The target is a DUF4359 domain-containing protein from Pseudomonadota.

Target sequence: MKWIVLLLIIAGVAGYFTRPEEAVMREAANAVLSDPQSVSEGFESVATTLAGDRAYDNYYVAAKYNVTLDNQPVVTCWGAFTQVQCNRAADTRTGG

Starting minibinder: DNNEKEALKLLKKIIKLAIRLEQAKQNPNSSNKEMIAIIIKIAELLEELKELIKKIKDEKLREKAMKGLKKVDKYFAKDVKEVIEKAQQ

All structures here are computer-generated, and every effect on binding is predicted from them, not measured.

The first mutant carries Y75I and A77I in binder helix 3. Y75 rests on target A47, L50 and A51 and hydrogen-bonds to D70; A77 has no stable contact. The predicted outcome is a loss of binding. The binder docks differently, with I75 on target P36, S38 and V39. Either edit could be responsible, and the starting design remains the current lead.

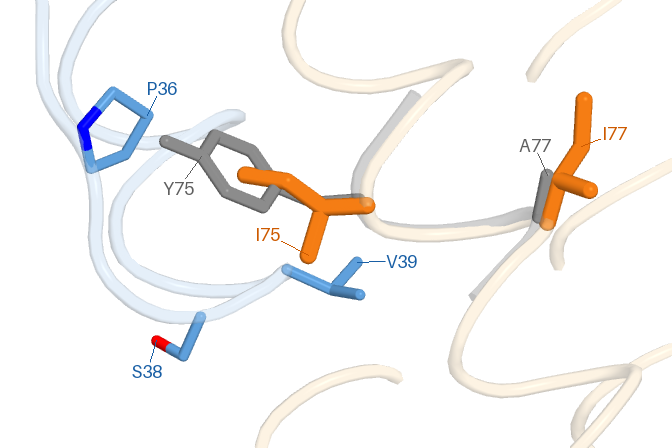
Y75I and A77I with target P36, S38 and V39, old binder overlaid on the new pose (old side chains gray, new orange, target blue). The close-ups each come from a single predicted structure, whose polar contacts are dashed; some don't hold up in repeat predictions, and the text doesn't count them.

Next, Y75I is paired with I15K in helix 1, where I15 lies against target S34, P36, S45 and V46. This mutant may well bind far less tightly than the current lead. In an altered pose, K15 forms a salt bridge with target E44 and I75 again meets P36, S38 and V39. A charge probably fits poorly where isoleucine was packed.

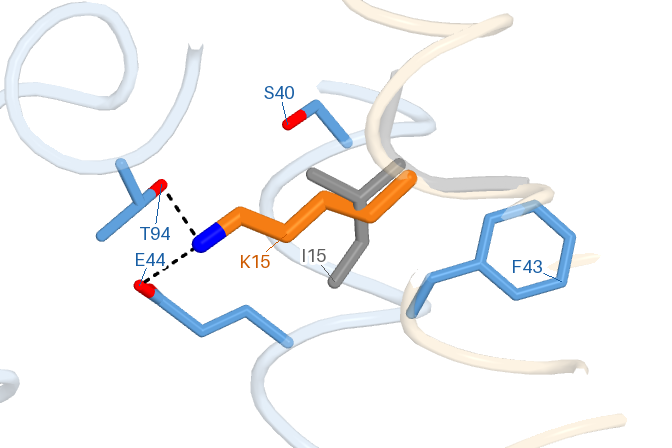
I15K with target S40, F43 and E44, in the mutant's pose.

I14L and I19D change helix 1, where I14 touches target V46 and I19 touches N30 and T49. Binding drops, per model. The binder shifts, putting L14 on target F43, while D19 hydrogen-bonds to S40 and pairs with R93. Aspartate may favor these polar partners over the original site.

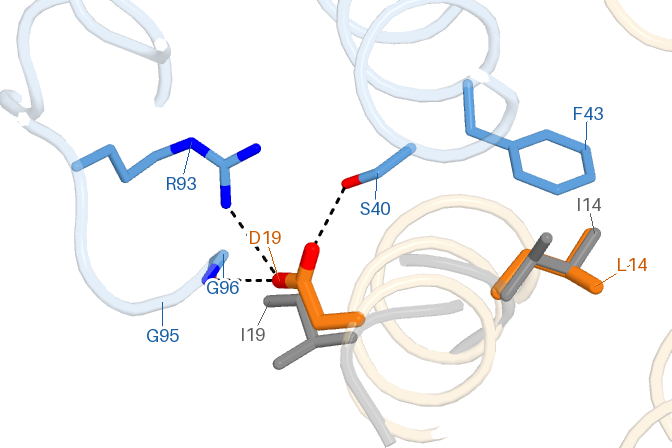
I19D and I14L with target S40, F43 and R93, in the mutant's pose.

L8R and K12I also sit in helix 1. L8 covers target P36, S38 and V39; K12 touches P36 and forms a salt bridge with D35. The computed outcome is a large loss of binding, and no reliable pose emerges. Adding charge at a nonpolar contact while removing an ion pair could hurt twice.

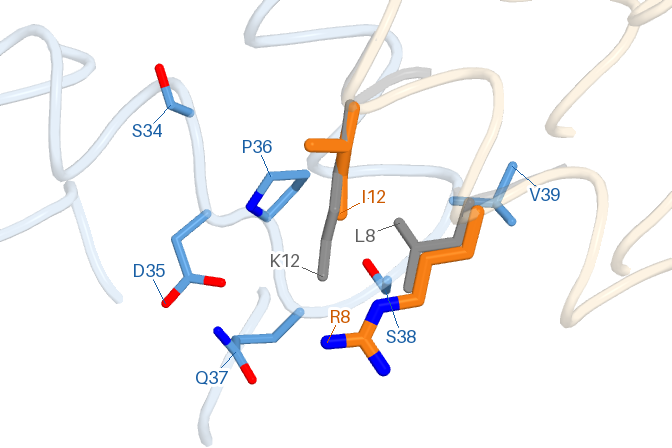
L8R and K12I laid onto the earlier pose, with target D35, P36 and V39.

I40M alters a helix 2 residue with no stable contact, and D79V a helix 3 residue lying against target L50. This mutant is expected to bind more tightly, and becomes the current lead with both edits. V79 keeps the L50 contact, M40 stays unengaged, and binder Q26 gains a hydrogen bond to target R26. Valine plausibly suits a leucine neighbor better than a carboxylate does, though neither edit is tested alone.

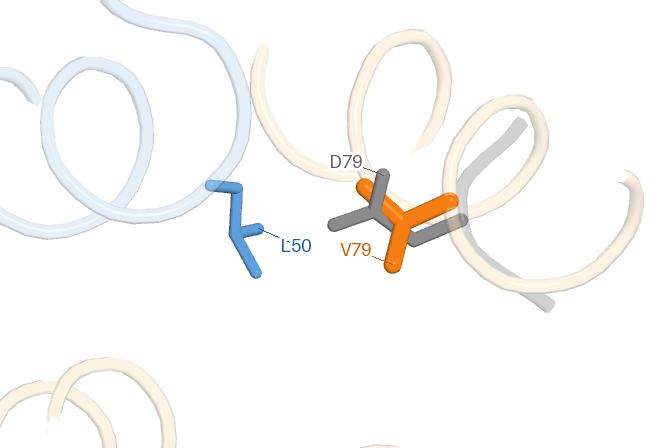
D79V with target L50.

E4V and F76M follow. E4, in helix 1, grazes target V39, and F76, in helix 3, leans on L50. Modelled binding falls sharply. The partners swap in a new pose, with V4 just reaching target L50 and M76 on V39. The aromatic ring may help set the binder's orientation.

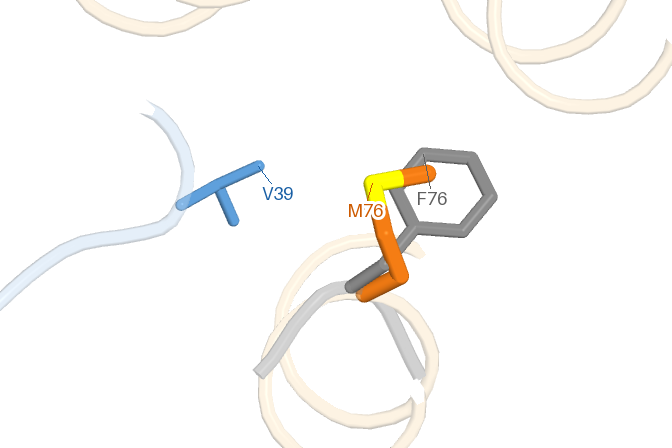
F76M with target V39, in the mutant's pose.

L11Y and Q26S both fall in helix 1. L11 nestles among target V39, G42 and F43, and Q26 hydrogen-bonds to target R26. The predicted outcome is a large loss of binding. Y11 contacts G42, F43 and V46, S26 loses R26, and binder L8 comes off V39. Tyrosine is probably too bulky for the close approach over target G42.

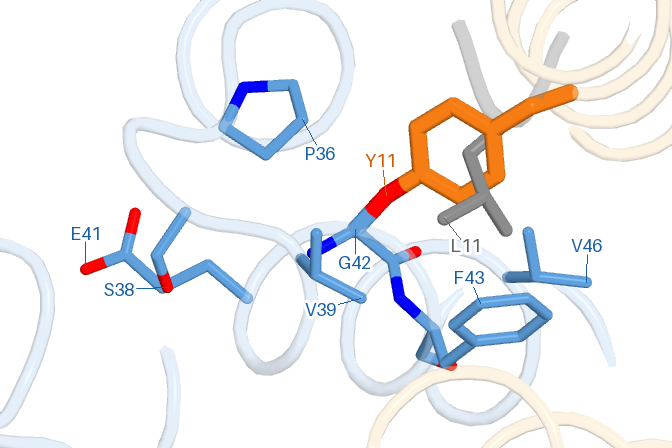
L11Y with target V39, G42, F43 and V46.

L8K and L11N replace the two binder leucines that share target V39. This mutant may well bind far less tightly than the current lead. K8 keeps target S38 and V39 but loses P36, while N11 touches G42 and hydrogen-bonds to the V39 backbone. That bond apparently cannot repay the lost nonpolar packing, including that on F43.

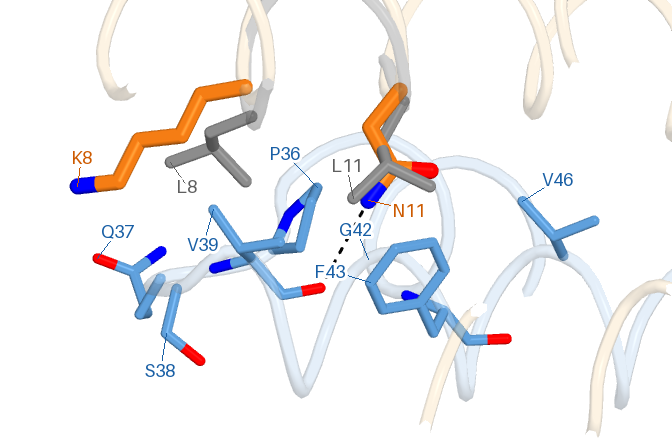
L11N and L8K with target P36, V39, G42 and F43.

L11Y returns with Y75L. In the current lead, L11 sits on target V39, G42 and F43, while Y75 touches target A47, A51 and L69 and hydrogen-bonds to D70. Binding drops steeply, per model. With no dependable pose to inspect, crowding at binder position 11 is only a suspicion.

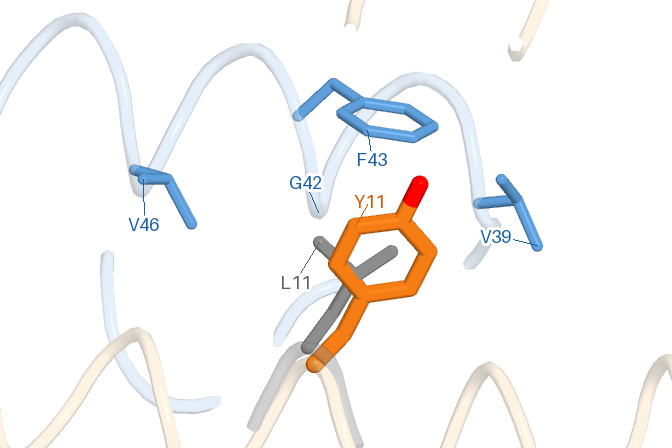
L11Y laid onto the earlier pose, with target V39, G42 and F43.

E4N and L11I change the binder's glancing contact with target V39 and the leucine over G42 and F43. The computed outcome is a large loss of binding, with no trustworthy placement. Isoleucine is as nonpolar as leucine but branches nearer the backbone, so shape may matter at position 11. E4N could also contribute.

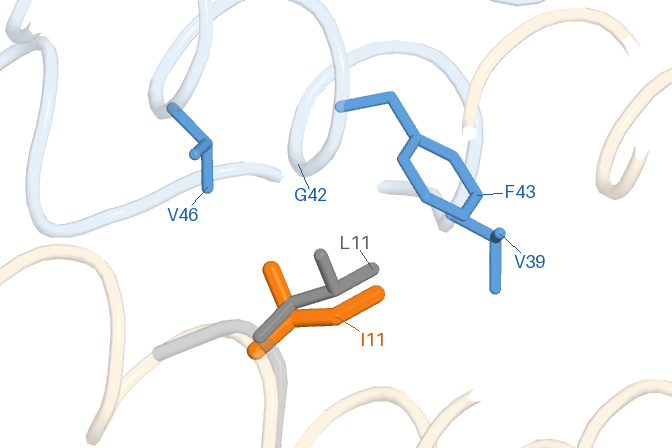
L11I laid onto the earlier pose, with target V39, G42 and F43.

L8V shortens the side chain on target P36, S38 and V39, and L69N makes a helix 3 contact with target F43 polar. This mutant may well bind about as tightly as the current lead, and is not kept. V8 holds only V39, and N69 still touches F43. Binder K12 pairs with target D35 and binder V72 reaches A47, perhaps offsetting the reduced packing and the loss of Q26's bond to target R26.

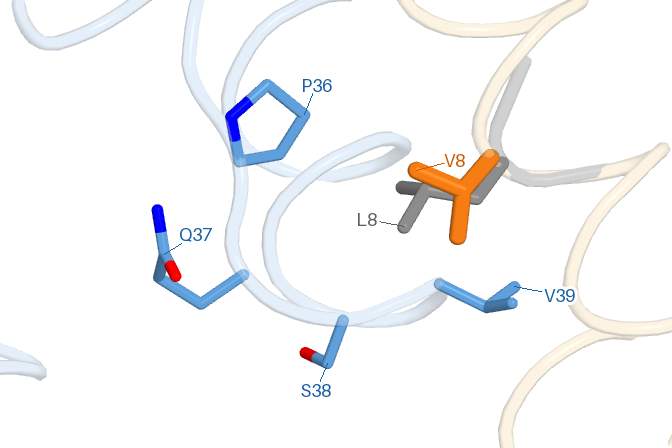
L8V with target P36, S38 and V39.

I14L comes with K71Q in helix 3. I14 rests on target V46, while K71 only skims T94. Predicted binding falls a long way. In a different pose, L14 meets target F43, and Q71 touches P36 and hydrogen-bonds to the S34 backbone. Both mutants containing I14L relocate, which suggests, without isolating it, a preference for isoleucine there.

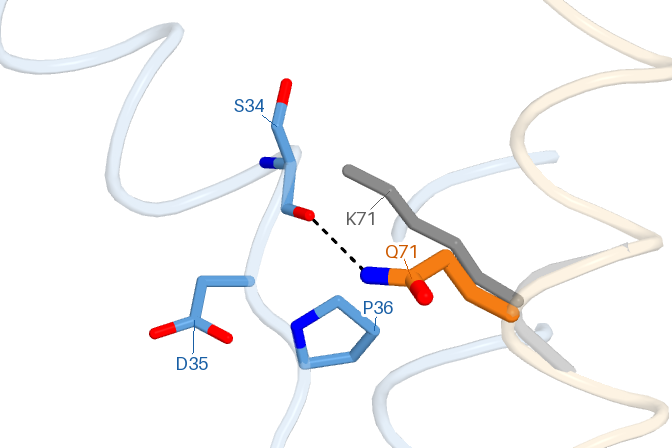
K71Q with target S34, D35 and P36, in the mutant's pose.

E4V and F76Y revisit the binder residues that brush target V39 and rest on L50, respectively. The modelled outcome is a large loss of binding. The binder reorients, leaving V4 faintly against target L50 and Y76 faintly against V39. Keeping a ring is not enough here; the added hydroxyl or the recurring E4V may be at fault.

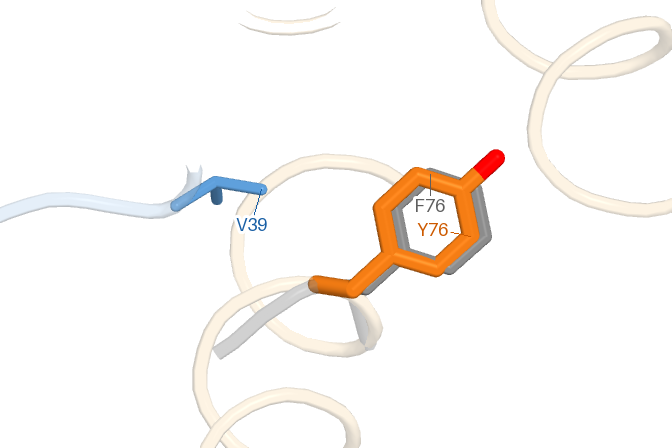
F76Y with target V39, in the mutant's pose.

L8Q and Q26A replace the leucine on target P36, S38 and V39 and the glutamine bonded to target R26. This mutant is expected to bind far less tightly than the current lead. The pose changes: Q8 lands on target A47 and A51, hydrogen-bonding to the A47 backbone, and A26 has no lasting partner. A polar amide probably holds the original patch poorly.

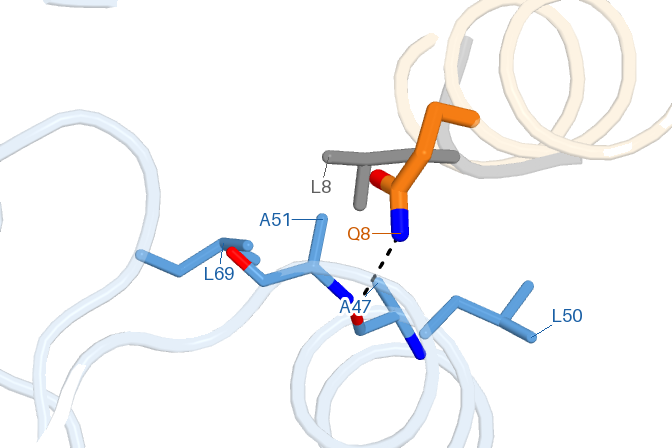
L8Q with target A47, L50 and A51, in the mutant's pose.

L8Q, at that same P36 to V39 patch, is now combined with K64H, at a helix 3 position without a stable contact. Binding drops sharply, per model, and no clear docking is found. The shared edit again suggests that binder position 8 prefers a nonpolar side chain.

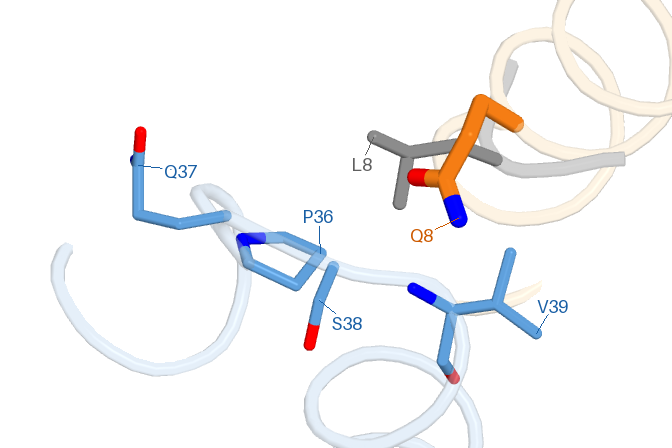
L8Q laid onto the earlier pose, with target P36, S38 and V39.

E22M changes a helix 1 residue lying against target R54, and G68D a helix 3 residue that scarcely reaches F43. The predicted outcome is a gain in binding, and both edits enter the current lead. M22 lies on target T49 and L50, and D68 on F43. Binder K12 pairs with target D35, K64 hydrogen-bonds to S40, and Y75 trades target L69 for L50. Binder Q26 loses its bond to R26, and V72 leaves F43. Fuller coverage of target L50 may explain the gain, but the two edits cannot be separated.

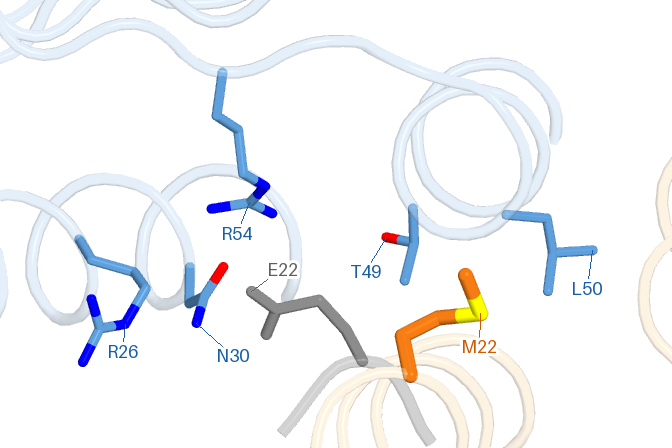
E22M with target T49, L50 and R54.

E63K and Y75I both lie in helix 3. E63 has no regular partner, while Y75 covers target A47, L50 and A51 and hydrogen-bonds to D70. This mutant may well bind about as tightly as the current lead, which stays. I75 keeps the nonpolar contacts, and binder K71 forms a salt bridge with target D70. The tyrosine's hydrogen bond seems dispensable in this background, possibly because K71 substitutes.

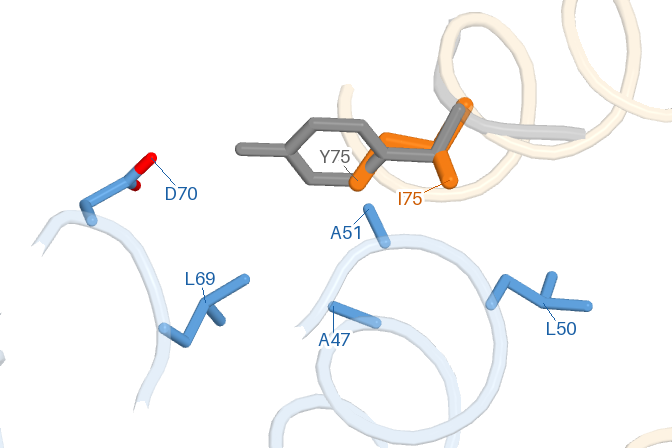
Y75I with target A47, L50, A51 and D70.

K64D and A65G alter neighbors in helix 3. K64 hydrogen-bonds to target S40, and A65 lightly touches V39 and F43. Binding holds roughly steady, per model, and neither edit is kept. D64 loses S40 and G65 only grazes F43, but binder D68 gains a salt bridge with target R93, which may compensate.

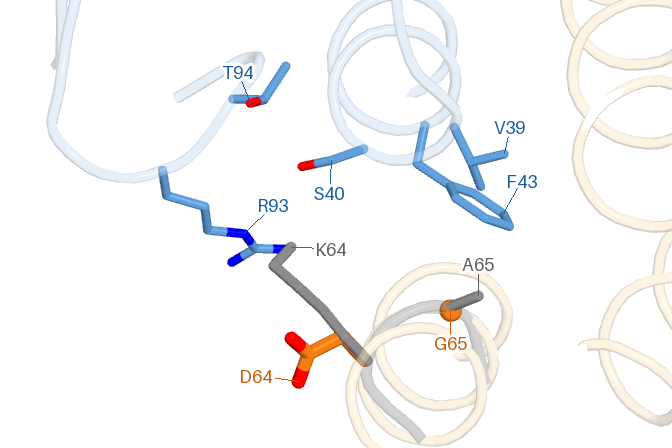
K64D and A65G with target S40, F43 and R93.

The best design overall carries E22M, I40M, G68D and D79V. It is predicted to bind better than the start, with a confidently modelled interface.

Final sequence: DNNEKEALKLLKKIIKLAIRLMQAKQNPNSSNKEMIAIIMKIAELLEELKELIKKIKDEKLREKAMKDLKKVDKYFAKVVKEVIEKAQQ

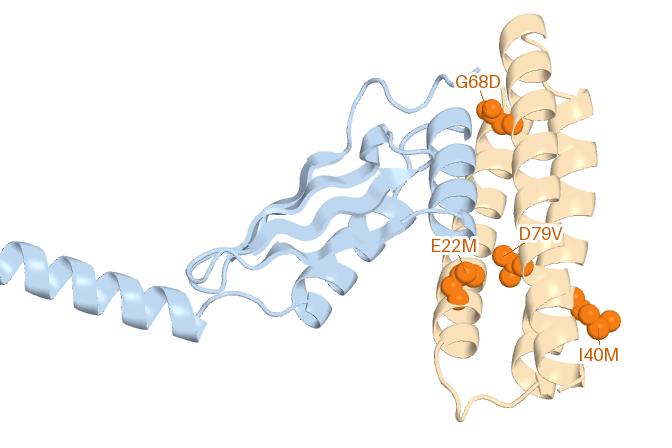
The final complex, target pale blue and binder pale orange, with side chains that differ from the start as orange spheres.

The predictions favor a mostly nonpolar binder face along the target helix from V39 to A51 and the loop around P36. Binder helix 1 supplies much of it: an aliphatic residue at 8, leucine at 11, isoleucines at 14, 15 and 19, and the untested A18. Binder L49, I53, D68 and L69 surround target F43, although asparagine at 69 is tolerated alongside L8V. Both improvements include replacing an acidic residue with a nonpolar one that contacts target L50, at binder positions 22 and 79. Position 75 accepts tyrosine or, in the final background, isoleucine.

Polar links from binder K12, K64 and Y75 to target D35, S40 and D70, respectively, complete the interface, and the latter two appear replaceable. The predictions argue against charged or polar residues at binder positions 8, 11, 15 and 19, reshaped side chains at 11 and 14, and changing E4 and F76 together. Since every edit comes paired with another, each of these preferences remains an inference.